Designing an antibody Fv against SufE

The target was the bacterial Fe-S cluster assembly protein SufE.

Target sequence: MEETISRYKEDFDLFPTANDKLEYIFDLGKKHTTLPEEEKNDETFVEGCASAAWLVGKCKDGRLVLRGEGTSEMAKGMLTLLLDIFNNRTPDEILTFDPEKLHEMGVIELLSPVRQQSLEAFLNKVYAYAKRCKEKEIPNES

Starting heavy (HC) and light (LC) chains, each numbered sequentially: VH: EVKLEESGGGLVQPGGSMKLSCVASGFTSKVVFINWVRQSPEKGLEWVAEIQTWYSPEVTYYAESVKGRFTISSDKSKRSVYLQMNNLRAEDTGIYFCSLLQNRVLYWGQGTLVTVSS VL: QAVVTQESALTTSPGETVTLTCRSSTGFDSDIDDLNWVQEKPDHLFTGLIGGINKRAPGVPARFSGSLIGDKAALTITGAQTDDEAIYFCALYYGNSWVFGGGTKLTVL

Modelled complex:
């Protein structure tokens, strides 16, 4: 997780202005994928996001596998970045992660208040999936 | 049920100082954006300052008209935000509100009156 | 510097549909802009009505709705009531600050 954050910090540090850094986030969104319609429901909905977004988490071989869909261009970019950090990690890696470390990338504080609160909503959803995966009472094997 | 309660307003002479307080409760987000906004008959609603409390150190922004004179701060253990106002001017007279952004909506307190007059 | 412009006054009647508008000199991006509608009643009672495009605050009646109409944000009151008489402010988050319009005085006769 921290190595991925450090790599993104190096990437964002190449851009001198806030607008350039935000443009890089939009470019990350070009890799954004979608979810099948049956996976977009009340269980996968990310409550509290500025635009509609869904996150699917499944436990596979002791790791949380995450997939998501966003509907705005900013959400698509941020989701791509956040999935790169959090996907395929152990529950303990996720649950012991200090969310303040995301600020080391130098981009979170550039987001509007609504987008920063959307990030919190995403993190809460990831932590809920990670907690279920750790307890092994949920489908954790495919 | 977000609740905001301002206090600390009153009468002060030009050049004086005053500290406003805002107690906030009932919000569910850890990512908290709290603003001071003032109202006067001549200028209507005017944003004064913002504090973003989930950062360490906290992030603050100020209106140009108050930079260098006003300081916004917080005490998370008391669920409180403060506005220290120094070198007050007649133009600072107004009703001061704290406002909290939650789920895209601004929540407001009842306001506290600040009068800067000789 | 963003400038937010609103009608200074509008008059309607009980049961009518009325639309208040808000324009920003910077334009609006419906996906990312943080735009609020705020109601002021006597004495200086401020209530947040709408955030974003059309998200009503908890407890706000369904007759209040928000939208974008062309290059303007709109607050629509469907079936206005006499106690909807108030001043309505449009608030835009821009450049790490809130920018307020001058407010629209709505009279319900």
């Amino acid at each position: 997780m921290e190595e991925t954050i450090s790599r993104y910090k190096e990437d964002f540090d190449l851009f001198p202005t806030a607008n350039d850094k935000l443009e890089y986030i939009f470019d990350l969104g070009k890799k954004h994928t979608t979810l099948p319609e049956e996976e977009k429901n009340d269980e996968t909905f990310v409550e509290g996001c500025a635009s509609a977004a869904w996150l699917v988490g499944k436990c596979k071989d002791g790791r949380l596998v995450l997939r998501g869909e966003g509907t705005s261009e900013m959400a698509k970019g941020m989701l791509t970045l956040l999935l790169d950090i959090f996907n395929n990690r152990t529950p303990d890696e996720i649950l012991t992660f200090d969310p303040e470390k995301l600020h080391e990338m130098g981009v979170i504080e550039l987001l509007s208040p609504v987008r920063q609160q959307s990030l919190e909503a995403f993190l809460n959803k990831v932590y809920a999936y990670a907690k279920r995966c750790k307890e092994k009472e949920i489908p954790n094997e495919s | 049920e977000v609740k905001l309660e301002e206090s600390g307003g009153g009468l002060v002479q030009p050049g004086g100082s005053m500290k406003l307080s805002c107690v906030a409760s009932g919000f569910t987000s850890k990512v908290v954006f709290i603003n001071w906004v003032r109202q006067s008959p001549e200028k209507g609603l005017e944003w004064v300052a913002e504090i973003q409390t989930w950062y360490s150190p906290e992030v603050t922004y100020y209106a140009e008209s108050v930079k260098g004179r006003f300081t916004i701060s917080s005490d998370k253990s008391k669920r409180s935000v403060y506005l220290q106002m120094n070198n007050l001017r007649a133009e600072d007279t107004g009703i001061y509100f704290c406002s909290l952004l939650q789920n895209r909506v601004l929540y407001w307190g009842q306001g506290t009156l600040v009068t800067v007059s000789s | 510097q963003a400038v937010v412009t609103q009608e200074s006054a509008l008059t309607t009647s009980p049961g009518e549909t009325v639309t208040l508008t808000c324009r920003s000199s910077t334009g609006f991006d419906s996906d990312i802009d943080d735009l609020n509608w705020v109601q002021e009643k006597p004495d200086h009672l401020f209530t947040g009505l709408i955030g974003g495009i059309n998200k009503r605050a908890p407890g706000v009646p369904a007759r209040f709705s928000g939208s974008l109409i062309g290059d303007k944000a709109a607050l629509t009151i469907t079936g206005a009531q006499t106690d909807d008489e108030a001043i309505y402010f449009c608030a835009l988050y821009y450049g790490n600050s809130w920018v307020f319009g001058g407010g629209t005085k709505l009279t319900v006769l």

All structures and outcomes described here were predicted by a model, and none was measured in an experiment.

Round 1. LC Y93D, in CDR-L3, gave a poorer predicted binder than the starting design, which remained the parent sequence. The edit exchanged an aromatic ring for a short, negatively charged side chain. Neither version could be placed reliably on SufE, so contacts could not explain the result.

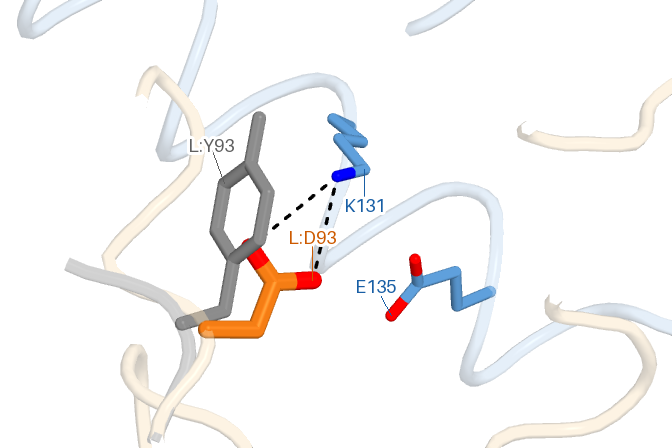
LC Y93D, with the old binder overlaid on the new pose, the old side chain in gray, the new one in orange and target K131 and E135 in blue. These views use one predicted model apiece and draw its polar contacts as dashes; some don't hold up in repeat predictions, and the text doesn't count them.

Round 2. With HC F33Y, in CDR-H1, the design was less likely to bind, by the model. Tyrosine kept the bulky ring and added a hydroxyl. The binding geometry stayed uncertain, and the edit was dropped.

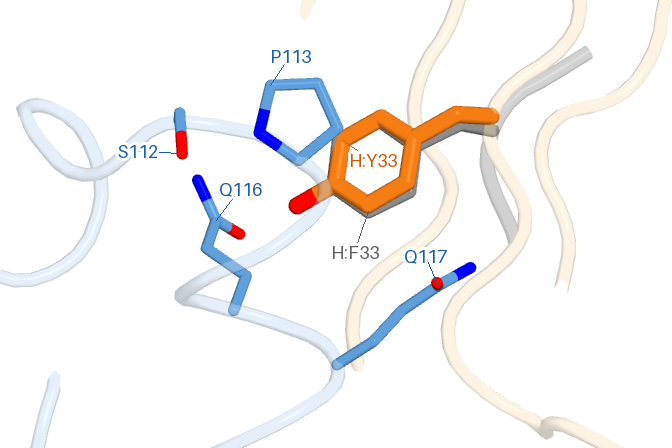
HC F33Y beside target S112, P113, Q116 and Q117.

Round 3. LC Y93L made a poorer predicted binder than the parent sequence. Leucine was hydrophobic but, like aspartate, lacked a ring. That hinted at a preference for an aromatic residue, although there was no dependable structure to support the idea.

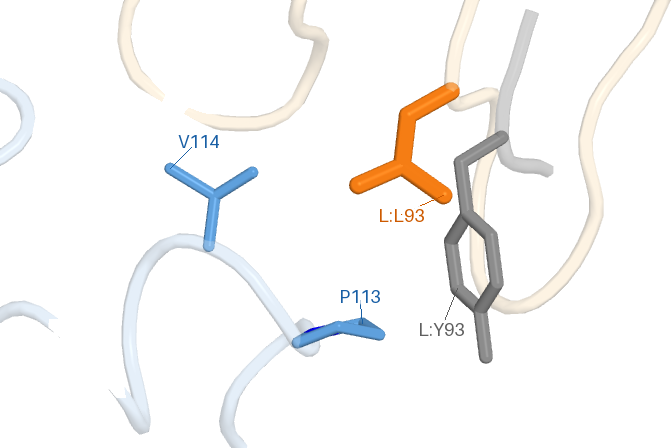
LC Y93L with target P113 and V114.

Round 4. HC Q102R, in CDR-H3, lowered the modelled likelihood of binding. A neutral amide became a longer, positively charged side chain. With the antibody's placement still unresolved, the loss could not be traced to any target residue.

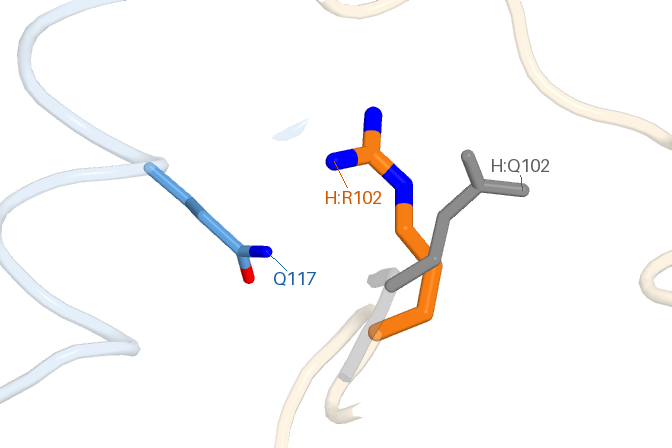
HC Q102R near target Q117.

Round 5. HC F33V produced a far better predicted binder and became the parent sequence. The model now placed the antibody with confidence, with HC V33 resting against target P113. A compact hydrophobic side chain suited the nonpolar face of a proline ring. Since phenylalanine and tyrosine both fared worse, an aromatic ring here may have been too bulky to let the surfaces meet.

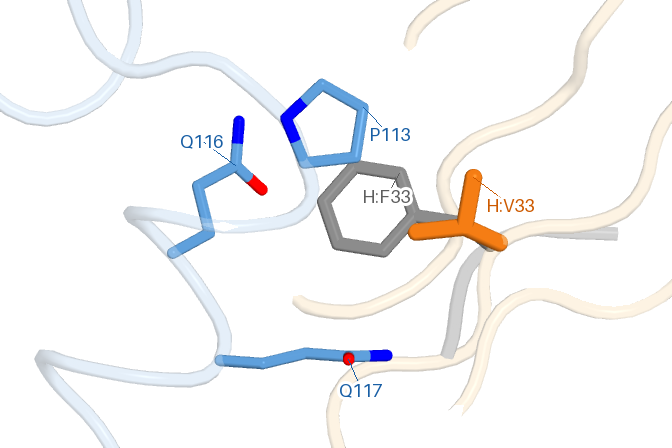
HC F33V with target P113, Q116 and Q117.

Round 6. HC V31R, in CDR-H1, left the design less likely to bind, by the model. Valine had lain against target Q116, Q117 and E120, with a backbone hydrogen bond to Q117. Arginine kept that bond and added one to target Q116, but no longer packed against Q117. Nearby, HC Q52 lost its own bond to target Q116 and HC Y55 left target I108, while HC W54 reached target P113. The long side chain probably disturbed its neighbours more than its new bond could repay.

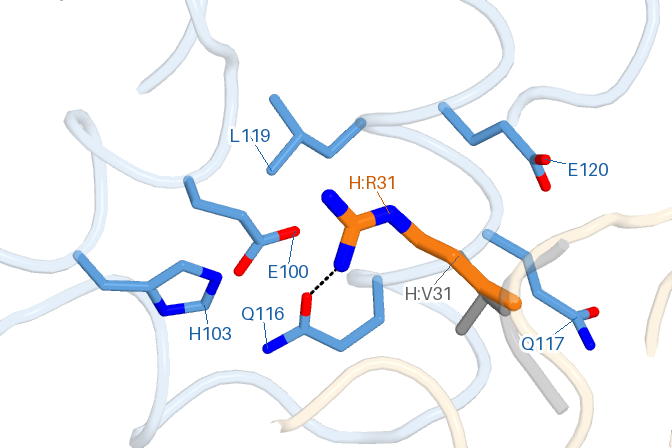
HC V31R among target E100, H103, Q116, Q117, L119 and E120.

Round 7. HC E50S, in CDR-H2, was a poorer predicted binder. Glutamate had only grazed target P113, and serine made no lasting contact. LC D31 gained packing against target F26, while HC Y55 lost it against target I108. These shifts did not clearly explain the outcome, though the glutamate may have helped shape the binding surface.

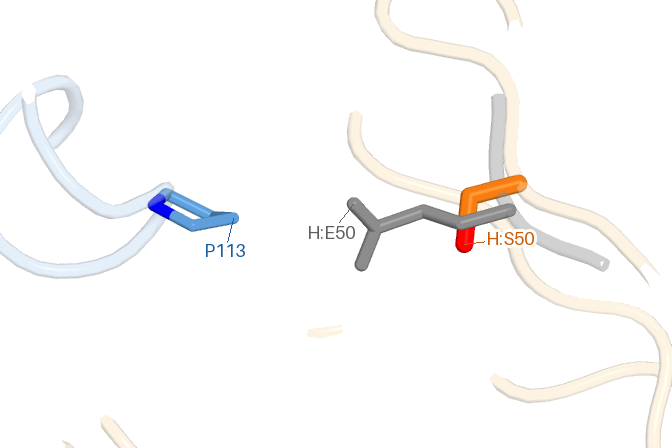
HC E50S and target P113.

Round 8. After LC Y93F, the model rated binding less likely. Both rings sat against target S112 and P113, so the contacts offered no explanation. The tyrosine hydroxyl apparently contributed something, perhaps by suiting partly polar surroundings.

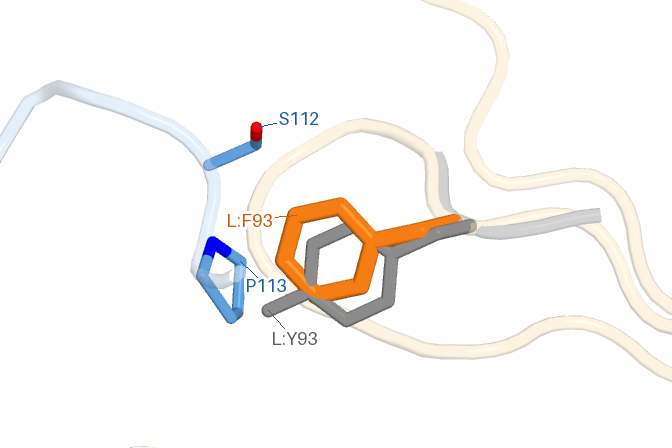
LC Y93F beside target S112 and P113.

Round 9. HC R104Q, in CDR-H3, gave a far better predicted binder and was carried forward with HC F33V. Arginine had packed against target A50 and V114 and hydrogen-bonded to the A50 backbone. Glutamine kept the packing without the bond, and LC D31 gained contact with target F26 and M74. A shorter, neutral side chain plausibly suited this small hydrophobic patch better and let the light chain settle closer. Losing a hydrogen bond was thus compatible with a large predicted gain.

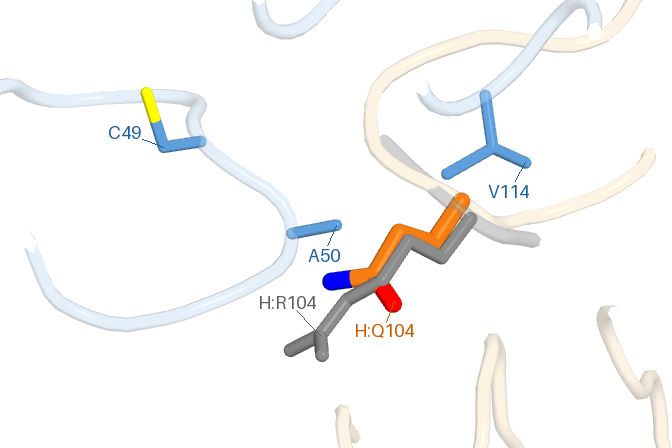
HC R104Q with target C49, A50 and V114.

Round 10. LC D33G, in CDR-L1, made binding less likely, by the model. Aspartate had formed a backbone hydrogen bond to target R115, whereas glycine merely brushed target V114. Backbone bonds from LC S30 to target R115 and from HC N103 to target Q117 also disappeared, as did the packing of LC D31 against target F26. Glycine's flexibility may have loosened a loop that relied on a well-positioned backbone.

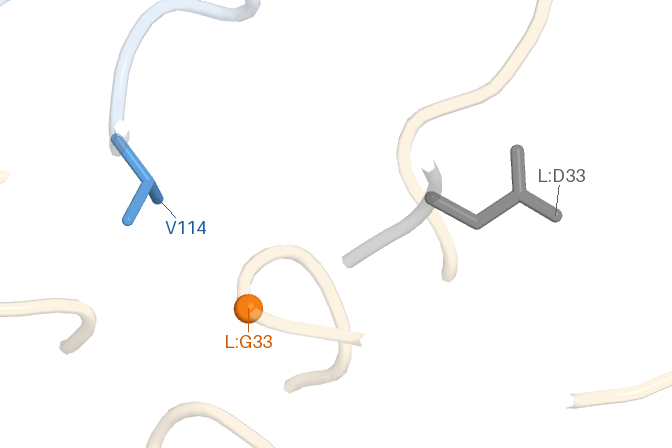
LC D33G near target V114, with the old binder overlaid on the new pose.

Round 11. HC Q52N, in CDR-H2, left predicted binding about the same, and the parent sequence stood. The shorter amide still hydrogen-bonded to target Q116, which probably explained the tolerance. HC W54 gained contact with target H103 but lost L123, and HC Y55 lost target I108.

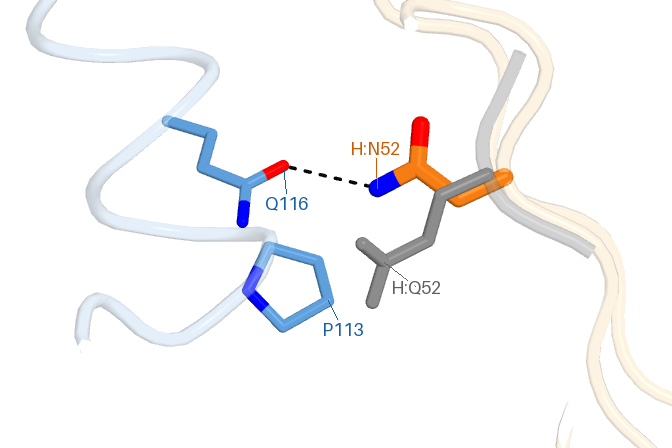
HC Q52N with target P113 and Q116.

Round 12. HC P57T, in CDR-H2, yielded a better predicted binder and joined the parent sequence. Proline had made no persistent contact. Threonine hydrogen-bonded to target E100 through both backbone and side chain, and lay against target H103. Unlike proline, it offered a backbone NH and a hydroxyl, both suitable donors for a carboxylate. HC W54 also gained a bond to the backbone of target P99 and packing against E100 and L102. These gains seemingly outweighed the loss of HC Y55 contacts with target H103 and I108 and of the HC N103 backbone bond to target Q117.

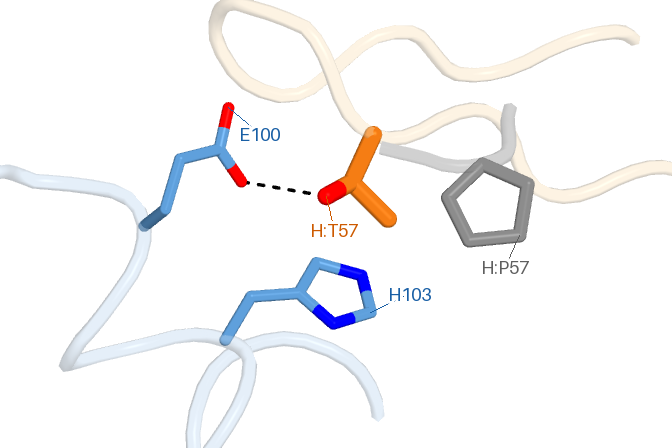
HC P57T with target E100 and H103, the old binder superimposed on the new pose.

Round 13. With LC D34T, in CDR-L1, the design was about as likely to bind, by the model, and the edit was not kept. Threonine retained packing against target V114 but gave up aspartate's hydrogen bond to S112 and salt bridge with R115. LC D31 also lost its contacts with target F26 and E73. However, LC D33 now touched target V114 and paired with R115, suggesting that a neighbouring acid could compensate.

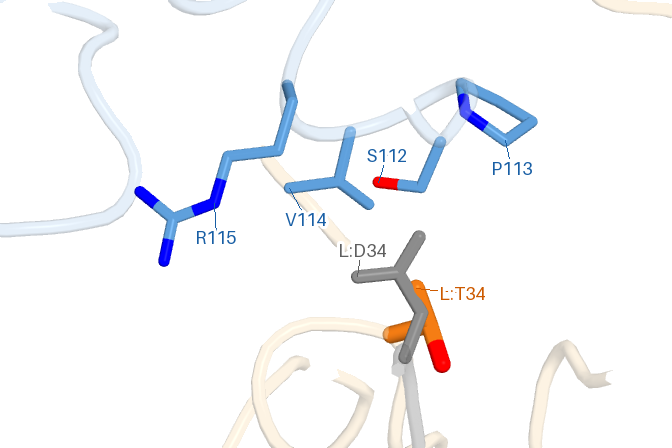
LC D34T beside target S112, P113, V114 and R115.

Round 14. HC Y55F, in CDR-H2, was neither a better nor a poorer predicted binder. Either ring rested on target P99, so the hydroxyl appeared dispensable here. The parent sequence kept tyrosine.

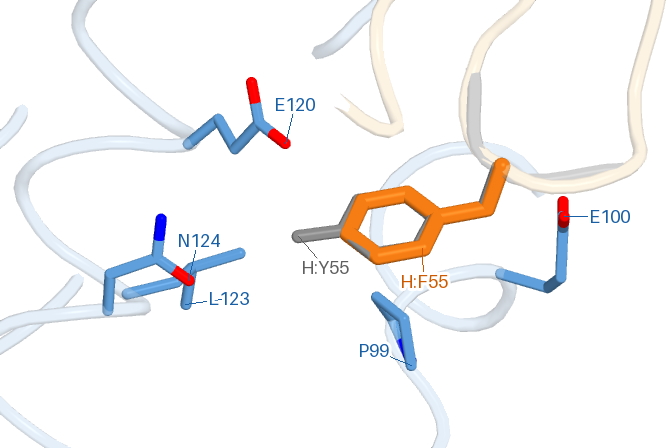
HC Y55F among target P99, E100, E120, L123 and N124.

Round 15. LC Y93W left the modelled likelihood of binding essentially unchanged and was not adopted. Tryptophan covered target S112 and P113 as tyrosine had. Both combined a ring with a polar group, which might explain why this edit was tolerated when aspartate, leucine and phenylalanine were not, although those were tried in earlier parent sequences.

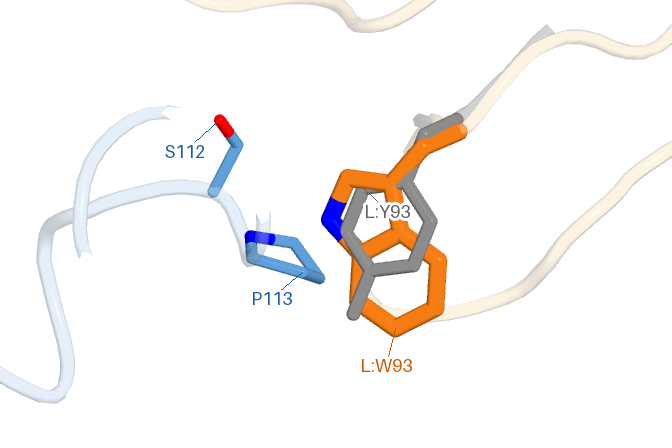
LC Y93W with target S112 and P113.

Round 16. HC V33L gave a comparable predicted binder, so valine stayed. Leucine kept the contact with target P113 and extended to Q117. HC N103 regained its backbone bond to target Q117, while LC I32 lost its own to target R115. The position seemed to accept either aliphatic side chain, in contrast to the aromatic ones.

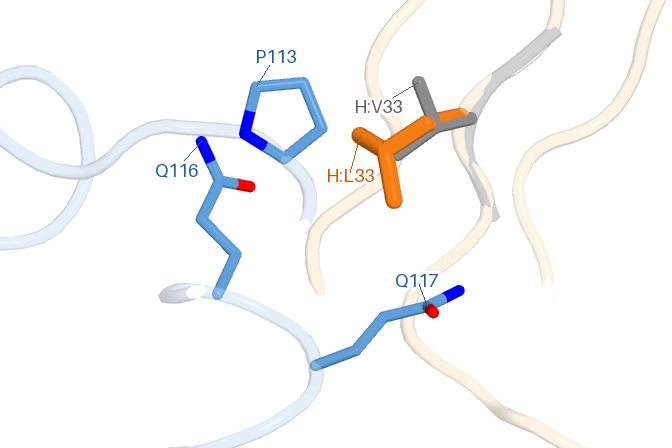
HC V33L beside target P113, Q116 and Q117.

Round 17. LC I32P, in CDR-L1, made little difference to predicted binding and was not carried forward. Isoleucine had touched target F26 and made a backbone bond to R115, whereas proline held no stable contact. LC S30 lost its bond to target R115, and LC D31 lost its packing against target F26 and its bond to the E73 backbone. As in round 13, LC D33 gained packing against target V114 and a salt bridge with R115, possibly offsetting the losses.

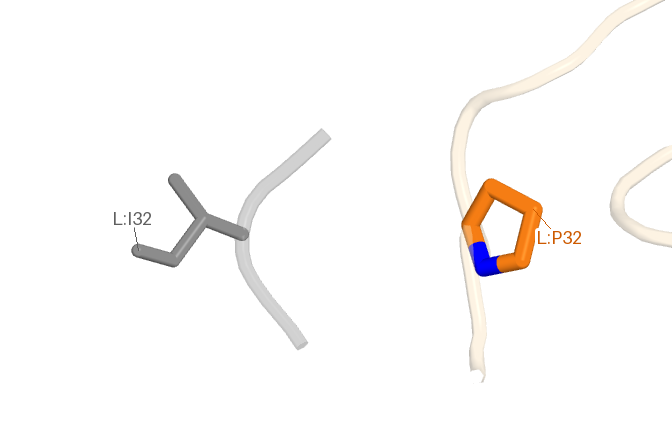
LC I32P, with the old binder overlaid on the new pose and no target residue close enough to draw.

The best design overall came from round 12 and carried HC F33V/P57T/R104Q. It was a far better predicted binder than the starting design, with a confidently modelled interface.

Final sequences: VH: EVKLEESGGGLVQPGGSMKLSCVASGFTSKVVVINWVRQSPEKGLEWVAEIQTWYSTEVTYYAESVKGRFTISSDKSKRSVYLQMNNLRAEDTGIYFCSLLQNQVLYWGQGTLVTVSS VL: QAVVTQESALTTSPGETVTLTCRSSTGFDSDIDDLNWVQEKPDHLFTGLIGGINKRAPGVPARFSGSLIGDKAALTITGAQTDDEAIYFCALYYGNSWVFGGGTKLTVL

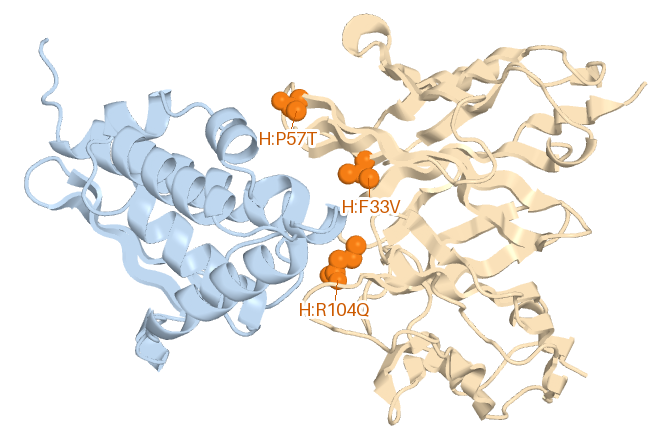
The final complex, with SufE in pale blue, the antibody in pale orange and the side chains of HC F33V/P57T/R104Q as orange spheres.

The predictions favored a binder that gripped the target from S112 to E120. The largest gains came from an aliphatic residue at HC 33, against target P113, and a neutral glutamine at HC 104, against target A50 and V114. Around these, the model favored a compact valine at HC 31, an amide at HC 52 for target Q116, and tyrosine or tryptophan at LC 93. HC L101 added hydrophobic packing against target P113 and V114, while HC S29 and K30 hydrogen-bonded to target E120.

On one flank, the large ring of HC W54 lay among target P99, L102, I108, L119 and L123, and the hydroxyl residues HC S56 and T57 supplied donors for target E100. On the other, the backbone of LC residues 30 to 33 and an acidic side chain, LC D34, held target R115.

The predictions argued against aromatic rings at HC 33, arginine at HC 31 or 104, serine at HC 50, glycine at LC 33 and phenylalanine at LC 93. Arginine at HC 102 and aspartate or leucine at LC 93 were also disfavored, though they were tried only before a reliable binding geometry had emerged.